# Mutating an antibody Fv against an Actinoplanes anti-sigma factor antagonist

The target was an anti-sigma factor antagonist from Actinoplanes: MHGFPERVILDVGVRECGEDAVLISVAGEVDGDNCAELRSRLTGHDARHVTLDLDALTFIGSAGVRELLYCREVVEQLGGTLMISRAHENVRQILTLCGLTELLASPQYDRN

The starting Fv, numbered sequentially along each chain: VH: EVQLVESGGGLVQPGGSLRLSCAASGFTLSSFYIHWVRQAPGKGLEWVARIRSSTGDTRYADSVKGRFTISADTSKNTAYLQMNSLRAEDTAVYYCARIGVGPGEGLVTLAYWGQGTLVTVSS VL: DIQMTQSPSSLSASVGDRVTITCRASQDISKGLLNYLAWYQQKPGKAPKLLIYWADELQSGVPSRFSGSGSGTDFTLTISSLQPEDFATYYCQQYRSFPLTFGQGTKVEIK

Backbone model:
Amino acid sequence: MHGFPERVILDVGVRECGEDAVLISVAGEVDGDNCAELRSRLTGHDARHVTLDLDALTFIGSAGVRELLYCREVVEQLGGTLMISRAHENVRQILTLCGLTELLASPQYDRN
Amino acid sequence: EVQLVESGGGLVQPGGSLRLSCAASGFTLSSFYIHWVRQAPGKGLEWVARIRSSTGDTRYADSVKGRFTISADTSKNTAYLQMNSLRAEDTAVYYCARIGVGPGEGLVTLAYWGQGTLVTVSS
Amino acid sequence: DIQMTQSPSSLSASVGDRVTITCRASQDISKGLLNYLAWYQQKPGKAPKLLIYWADELQSGVPSRFSGSGSGTDFTLTISSLQPEDFATYYCQQYRSFPLTFGQGTKVEIK
């Protein structure tokens, strides 16, 4: 079972958006096996204002949600902000059930 | 390297005053909450106060409100605990501590502690 | 205020033993998936040392024989194989709400 590694695809991009802000895009699926990579990218920058673009995220398990919560706690302690600019309905429902409703932006530009 | 060094402890009579210092190095003090935690001899840990000097945000335990004042001097990278109207039950080793913010660094728990300074309140 | 109660207050064990220490909060210290609980080790004459945060996350540099578990109000610190350097007092601490509060401590003595 080992010619090529077969694993859940996770792709995380980080783009600086000015002096103290980053846009982090998350694509694919996040589970217990790859959530450490997500943590590294969520915390591997110097910016205090973080926007997550989850438009290409198809699945997030409890381990992934926990990483988002850690990021929020850190950012808040540093006086910054964390928000989610885009997410599909299934991900938005999971985030709402886990108490992350305040991260879900309601920008009029992102409604479609 | 993050370091915290407390000083200013000593013997004081009940009703007296004392100011403790927490000298920070390896980080900019104003960017973080700094906490004071005390431990009476042979007893457990008690949270006392916190400050974030960039915003002036302070919180105190009920046992010290109105008697203790936490402050900071960013030019000296040092936090202070002014203790007034001291009582015998304030006798303790006083620690300053800073939160951690990175992976493996506590993620907002008290990851960095000084060595402590002893305050003895005795008549 | 949230009171933290540890059990036992002290214990004696041999090198190699599995040791468990429990911590109970007087009210729920969770929010969503997060449990606002830390464990500290303190040796005589020294400052506390962070071991575990968020109930089950291991601090950098802490040996893997230490682990944390639990949720809500009931939490456990486990040392899977006790070593001579683990002789210390252990404290749990909640940081869900102010004032921050610690358990009364558990002293671990090696026979």
């Amino acid at each position: 079972m080992h010619g090529f590694p077969e694993r859940v695809i996770l792709d995380v991009g980080v783009r600086e958006c000015g002096e103290d802000a980053v846009l982090i895009s998350v694509a694919g699926e996040v589970d217990g096996d790859n959530c450490a990579e997500l943590r590294s990218r969520l915390t591997g920058h110097d910016a205090r204002h973080v926007t997550l673009d989850l438009d290409a995220l198809t699945f997030i398990g409890s381990a992934g949600v926990r990483e988002l919560l850690y990021c929020r706690e850190v950012v808040e302690q540093l006086g910054g902000t964390l928000m989610i600019s885009r997410a599909h309905e299934n991900v938005r429902q999971i985030l709402t059930l886990c108490g992350l409703t305040e991260l879900l932006a309601s920008p009029q530009y992102d409604r479609n | 390297e993050v370091q915290l060094v407390e000083s200013g402890g000593g013997l004081v009579q009940p009703g007296g005053s004392l100011r403790l210092s927490c000298a920070a190095s390896g980080f900019t003090l104003s960017s973080f909450y700094i906490h004071w935690v005390r431990q009476a001899p042979g007893k457990g840990l008690e949270w006392v106060a916190r400050i974030r000097s960039s915003t002036g945000d302070t919180r105190y335990a009920d046992s010290v409100k109105g008697r203790f004042t936490i402050s900071a001097d960013t030019s000296k990278n040092t936090a202070y605990l002014q203790m007034n109207s001291l009582r015998a039950e304030d006798t303790a080793v006083y620690y300053c501590a800073r939160i951690g913010v990175g992976p493996g660094e506590g993620l907002v728990t008290l990851a960095y502690w000084g060595q402590g300074t002893l305050v003895t309140v005795s008549s | 205020d949230i009171q933290m109660t540890q059990s036992p207050s002290s214990l004696s064990a041999s090198v190699g033993d599995r040791v468990t220490i429990t911590c109970r909060a007087s009210q729920d210290i969770s929010k969503g998936l997060l449990n606002y609980l830390a464990w500290y080790q303190q040796k005589p004459g020294k400052a506390p040392k962070l071991l575990i945060y968020w109930a089950d996350e291991l601090q950098s540099g802490v040996p893997s024989r230490f682990s944390g578990s639990g949720s809500g109000t009931d939490f456990t610190l486990t040392i899977s194989s006790l070593q001579p350097e683990d002789f210390a007092t252990y404290y749990c601490q909640q940081y869900r709400s102010f004032p921050l509060t610690f358990g009364q401590g558990t002293k671990v003595e090696i026979k």

All structures and outcomes here were predicted computationally, and none was tested at the bench.

## Round 1: heavy-chain Y33A + G102R + light-chain G32E

Together, these mutations were predicted to strengthen binding greatly and gave the new working design. Two glycines with little target contact became salt-bridge partners: heavy-chain R102 in CDR-H3 paired with target D46, and light-chain E32 in CDR-L1 paired with target R72 while resting against L69 and G99.

Heavy-chain A33 gave up most of the tyrosine's contact with target Q77. Heavy-chain R52 lost its hydrogen bonds to the target backbone, but also its proximity to the like-charged target R48. The new charge pairs plausibly helped, though this round could not apportion credit.

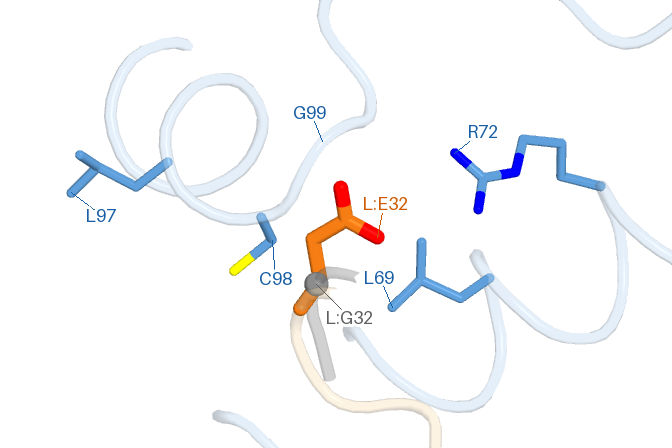
Light-chain G32E, old residue in gray and new in orange, with target L69, R72 and G99 in blue. Here and below, any dashes link polar atoms that lie close in one sampled model; a bond that most other predictions lack is treated as absent in the text.

## Round 2: heavy-chain G106L

G106L ranked lower than the working design. The CDR-H3 glycine had made no steady contact, whereas leucine lay against target R39 and Y70. However, heavy-chain R102 lost its salt bridge and heavy-chain P103 came away from target R39 and T43, suggesting that the added bulk displaced the loop.

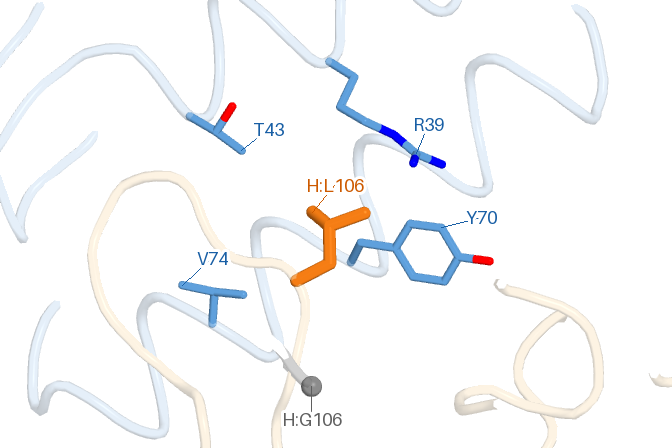
Heavy-chain G106L near target R39 and Y70, with the old binder laid onto the new pose.

## Round 3: heavy-chain E105Q

E105Q was expected to reduce affinity sharply, and the model could not place the variant reliably. This CDR-H3 glutamate had no consistent target partner, so direct contacts did not explain the loss.

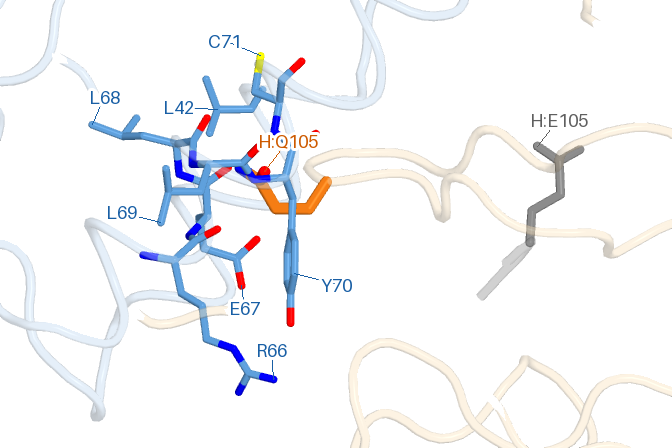
Heavy-chain E105Q laid onto the earlier design's pose, with target R66, E67 and Y70.

## Round 4: heavy-chain P103R

Predicted binding was greatly reduced by P103R. Proline had sat against target R39 and T43. Arginine reached a salt bridge with target E67, but lost the T43 contact and pressed a positive charge against R39. Repulsion or crowding may have outweighed the new pair.

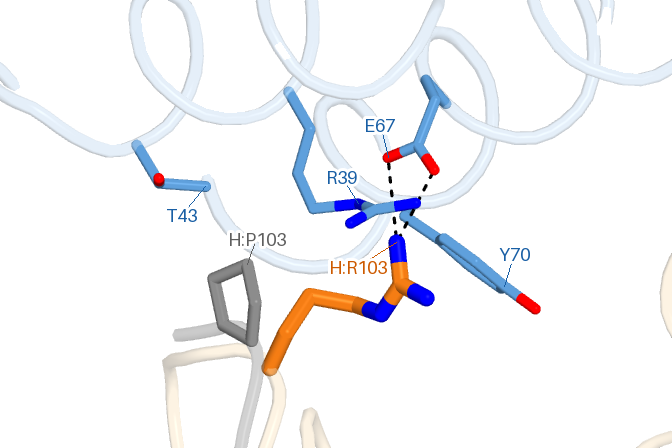
Heavy-chain P103R with target R39, T43 and E67.

## Round 5: heavy-chain V101A

V101A ranked far lower. The CDR-H3 valine had covered V74 and L78, a hydrophobic patch on a target helix that alanine hardly reached. Losing that nonpolar burial was the likely cost.

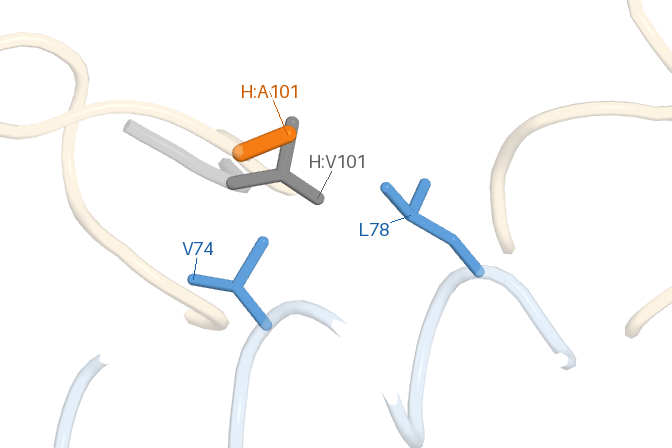
Heavy-chain V101A beside target V74 and L78.

## Round 6: light-chain L34I

L34I made the Fv much less likely to bind, by the model. Leucine had nestled among target L69, Y70 and E73, while isoleucine yielded no trustworthy complex. The two are isomers, so the trouble was probably shape: isoleucine branches closer to the backbone.

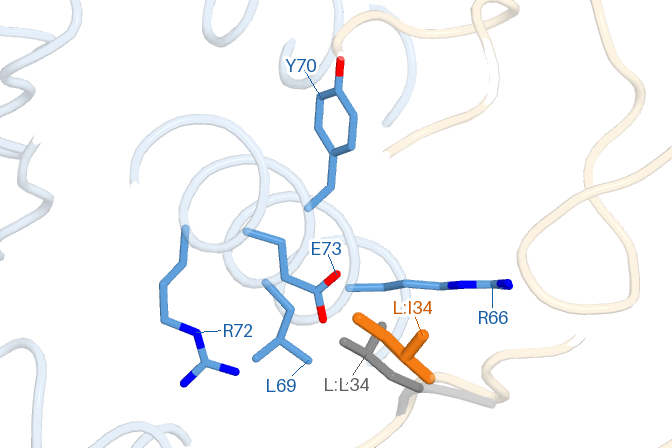
Light-chain L34I with target L69, Y70 and E73.

## Round 7: heavy-chain R52I + light-chain E32N + L34I

This combination was predicted to weaken binding severely, and its docking was too uncertain to read new contacts. Heavy-chain R52 had only grazed target Q77, whereas both light-chain residues had been well engaged. L34I had been very damaging alone and could have accounted for the result, leaving the other mutations' effects unknown.

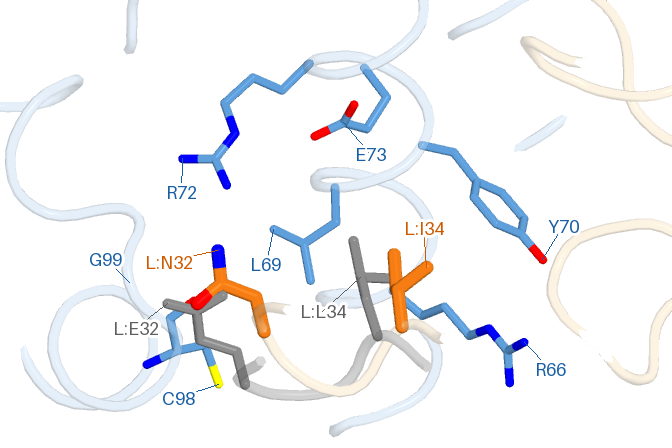
Light-chain E32N + L34I with target L69, Y70, R72 and E73.

## Round 8: light-chain E32N

Alone, E32N ranked lower. The shorter, neutral asparagine touched target C98 but gave up the salt bridge to R72 and the contacts with L69 and G99. That suggested glutamate's charge and reach were both useful here.

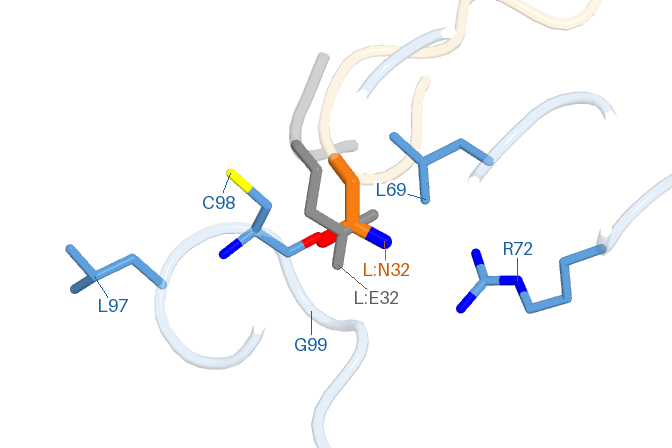
Light-chain E32N with target L69, R72 and C98.

## Round 9: heavy-chain R52I

R52I by itself was expected to enhance affinity and joined the working design. Where the CDR-H2 arginine had merely brushed target Q77, isoleucine packed against Q77 and L78, and heavy-chain S54 gained a hydrogen bond to target R48. A compact nonpolar residue apparently suited this helix end, a benefit masked in round 7.

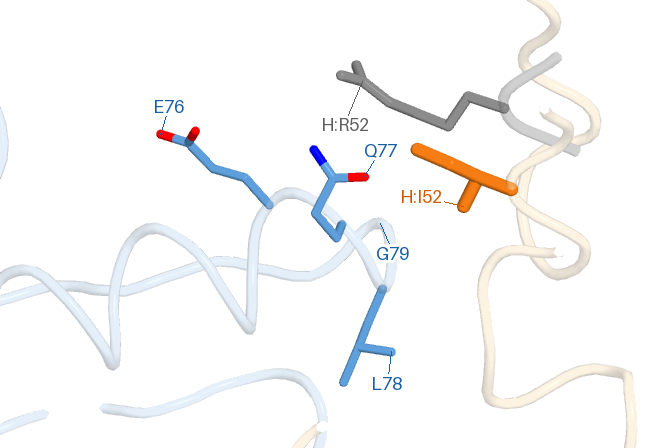
Heavy-chain R52I beside target Q77 and L78.

## Round 10: heavy-chain I52T + V108M + light-chain E57Y

These mutations ranked far lower, with no dependable binding mode. They replaced heavy-chain I52 on target Q77 and L78, heavy-chain V108 on target E73, V74 and Q77, and light-chain E57, which had a salt bridge to target R39 and a hydrogen bond to Y70. Tyrosine could not preserve that charge pair, but any of the changes might have been responsible.

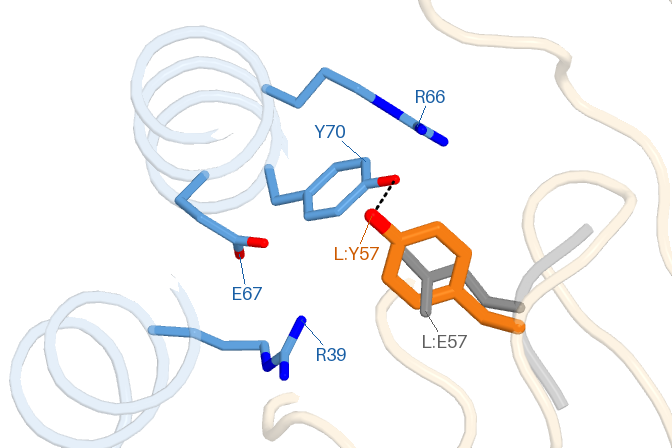
Light-chain E57Y with target R39, E67 and Y70.

## Round 11: light-chain L34F

L34F greatly reduced predicted binding, and the model found no convincing placement. The aromatic ring was perhaps too bulky for leucine's seat among target L69, Y70 and E73. As with isoleucine, being hydrophobic was not enough.

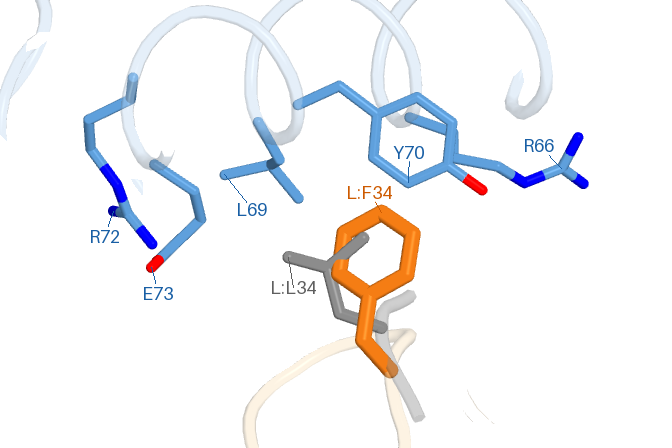
Light-chain L34F with target L69, Y70 and E73.

## Round 12: heavy-chain S30R + R50F + R102H

This variant was less likely to bind, by the model. Heavy-chain R30 brought a positive charge near target R48, which serine had only skimmed. At heavy-chain position 102, histidine traded the salt bridge with target D46 for a hydrogen bond to the T43 backbone. Heavy-chain F50, like the arginine before it, scarcely met target Q77. Either electrostatic change could have hurt, but neither was isolated.

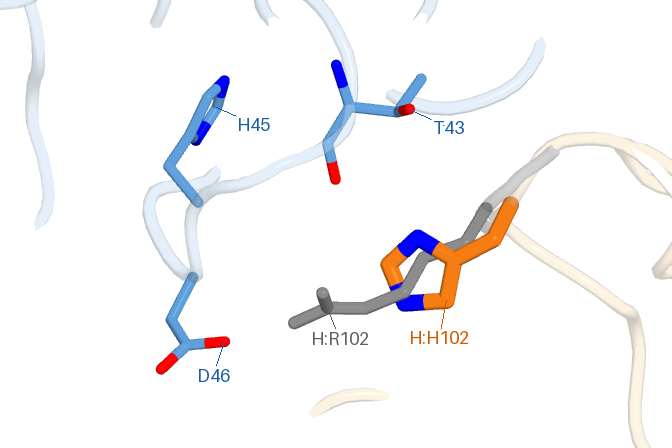
Heavy-chain R102H with target T43, H45 and D46.

## Round 13: heavy-chain P103G

P103G improved predicted binding and was carried into the working design. Glycine kept little of proline's contact with target R39 and T43, but heavy-chain L107, already on target Y70, now also lay against R39 and V74. A smaller, more flexible residue may have let CDR-H3 settle where arginine had crowded it.

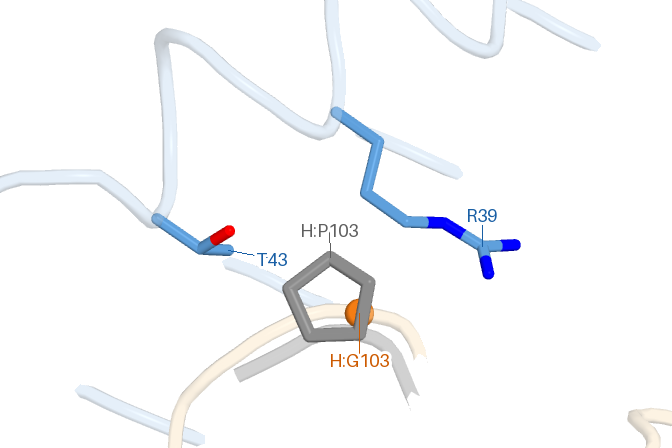
Heavy-chain P103G near target R39 and T43.

## Round 14: heavy-chain V108L

V108L was predicted to weaken binding substantially. Leucine touched target E73, V74 and Q77, just as valine had. Hydrogen bonds to target T43 and R39 appeared elsewhere, but heavy-chain V101 lost target L78 and heavy-chain T55 lost target G79. The longer side chain may have wedged these residues away from the helix end.

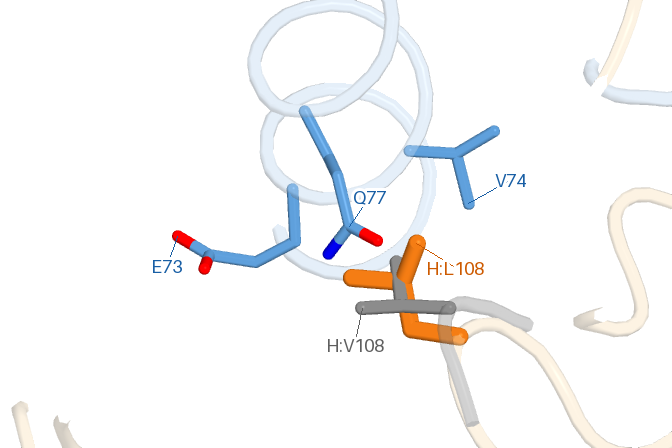
Heavy-chain V108L with target E73, V74 and Q77.

## The final design

The best design carried heavy-chain Y33A + R52I + G102R + P103G and light-chain G32E. It ranked far higher than the start, and its interface was predicted with confidence.

Its sequence: VH: EVQLVESGGGLVQPGGSLRLSCAASGFTLSSFAIHWVRQAPGKGLEWVARIISSTGDTRYADSVKGRFTISADTSKNTAYLQMNSLRAEDTAVYYCARIGVRGGEGLVTLAYWGQGTLVTVSS VL: DIQMTQSPSSLSASVGDRVTITCRASQDISKELLNYLAWYQQKPGKAPKLLIYWADELQSGVPSRFSGSGSGTDFTLTISSLQPEDFATYYCQQYRSFPLTFGQGTKVEIK

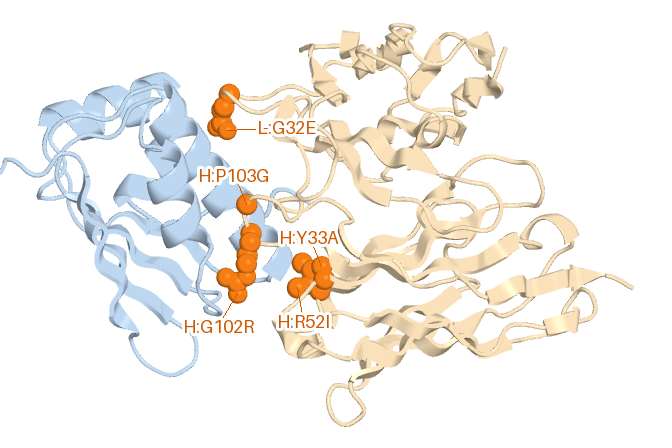
The final complex, target pale blue and binder pale orange, with side chains that differ from the start as orange spheres.

## What this target wants from a binder

The predictions favored closely fitted nonpolar side chains along the target helix from S62 to L78: light-chain L33, L34 and W54, and heavy-chain I52, V101, L107 and V108. Single mutations supported leucine at light-chain 34, valine at heavy-chain 101 and 108, and isoleucine at heavy-chain 52. The others were never varied.

Around that core, the model favored complementary charges: heavy-chain R102 opposite target D46, and light-chain E32, D56 and E57 opposite target R72, R66 and R39, respectively. Of these, only E32 was probed alone. In CDR-H3, it preferred glycine at 103 and 106 and glutamate at 105, despite their scant direct contact.

The predictions argued against resizing or rebranching the fitted leucine and valines, neutralizing light-chain E32 or heavy-chain E105, and placing positive charge beside target R39 or, less certainly, R48.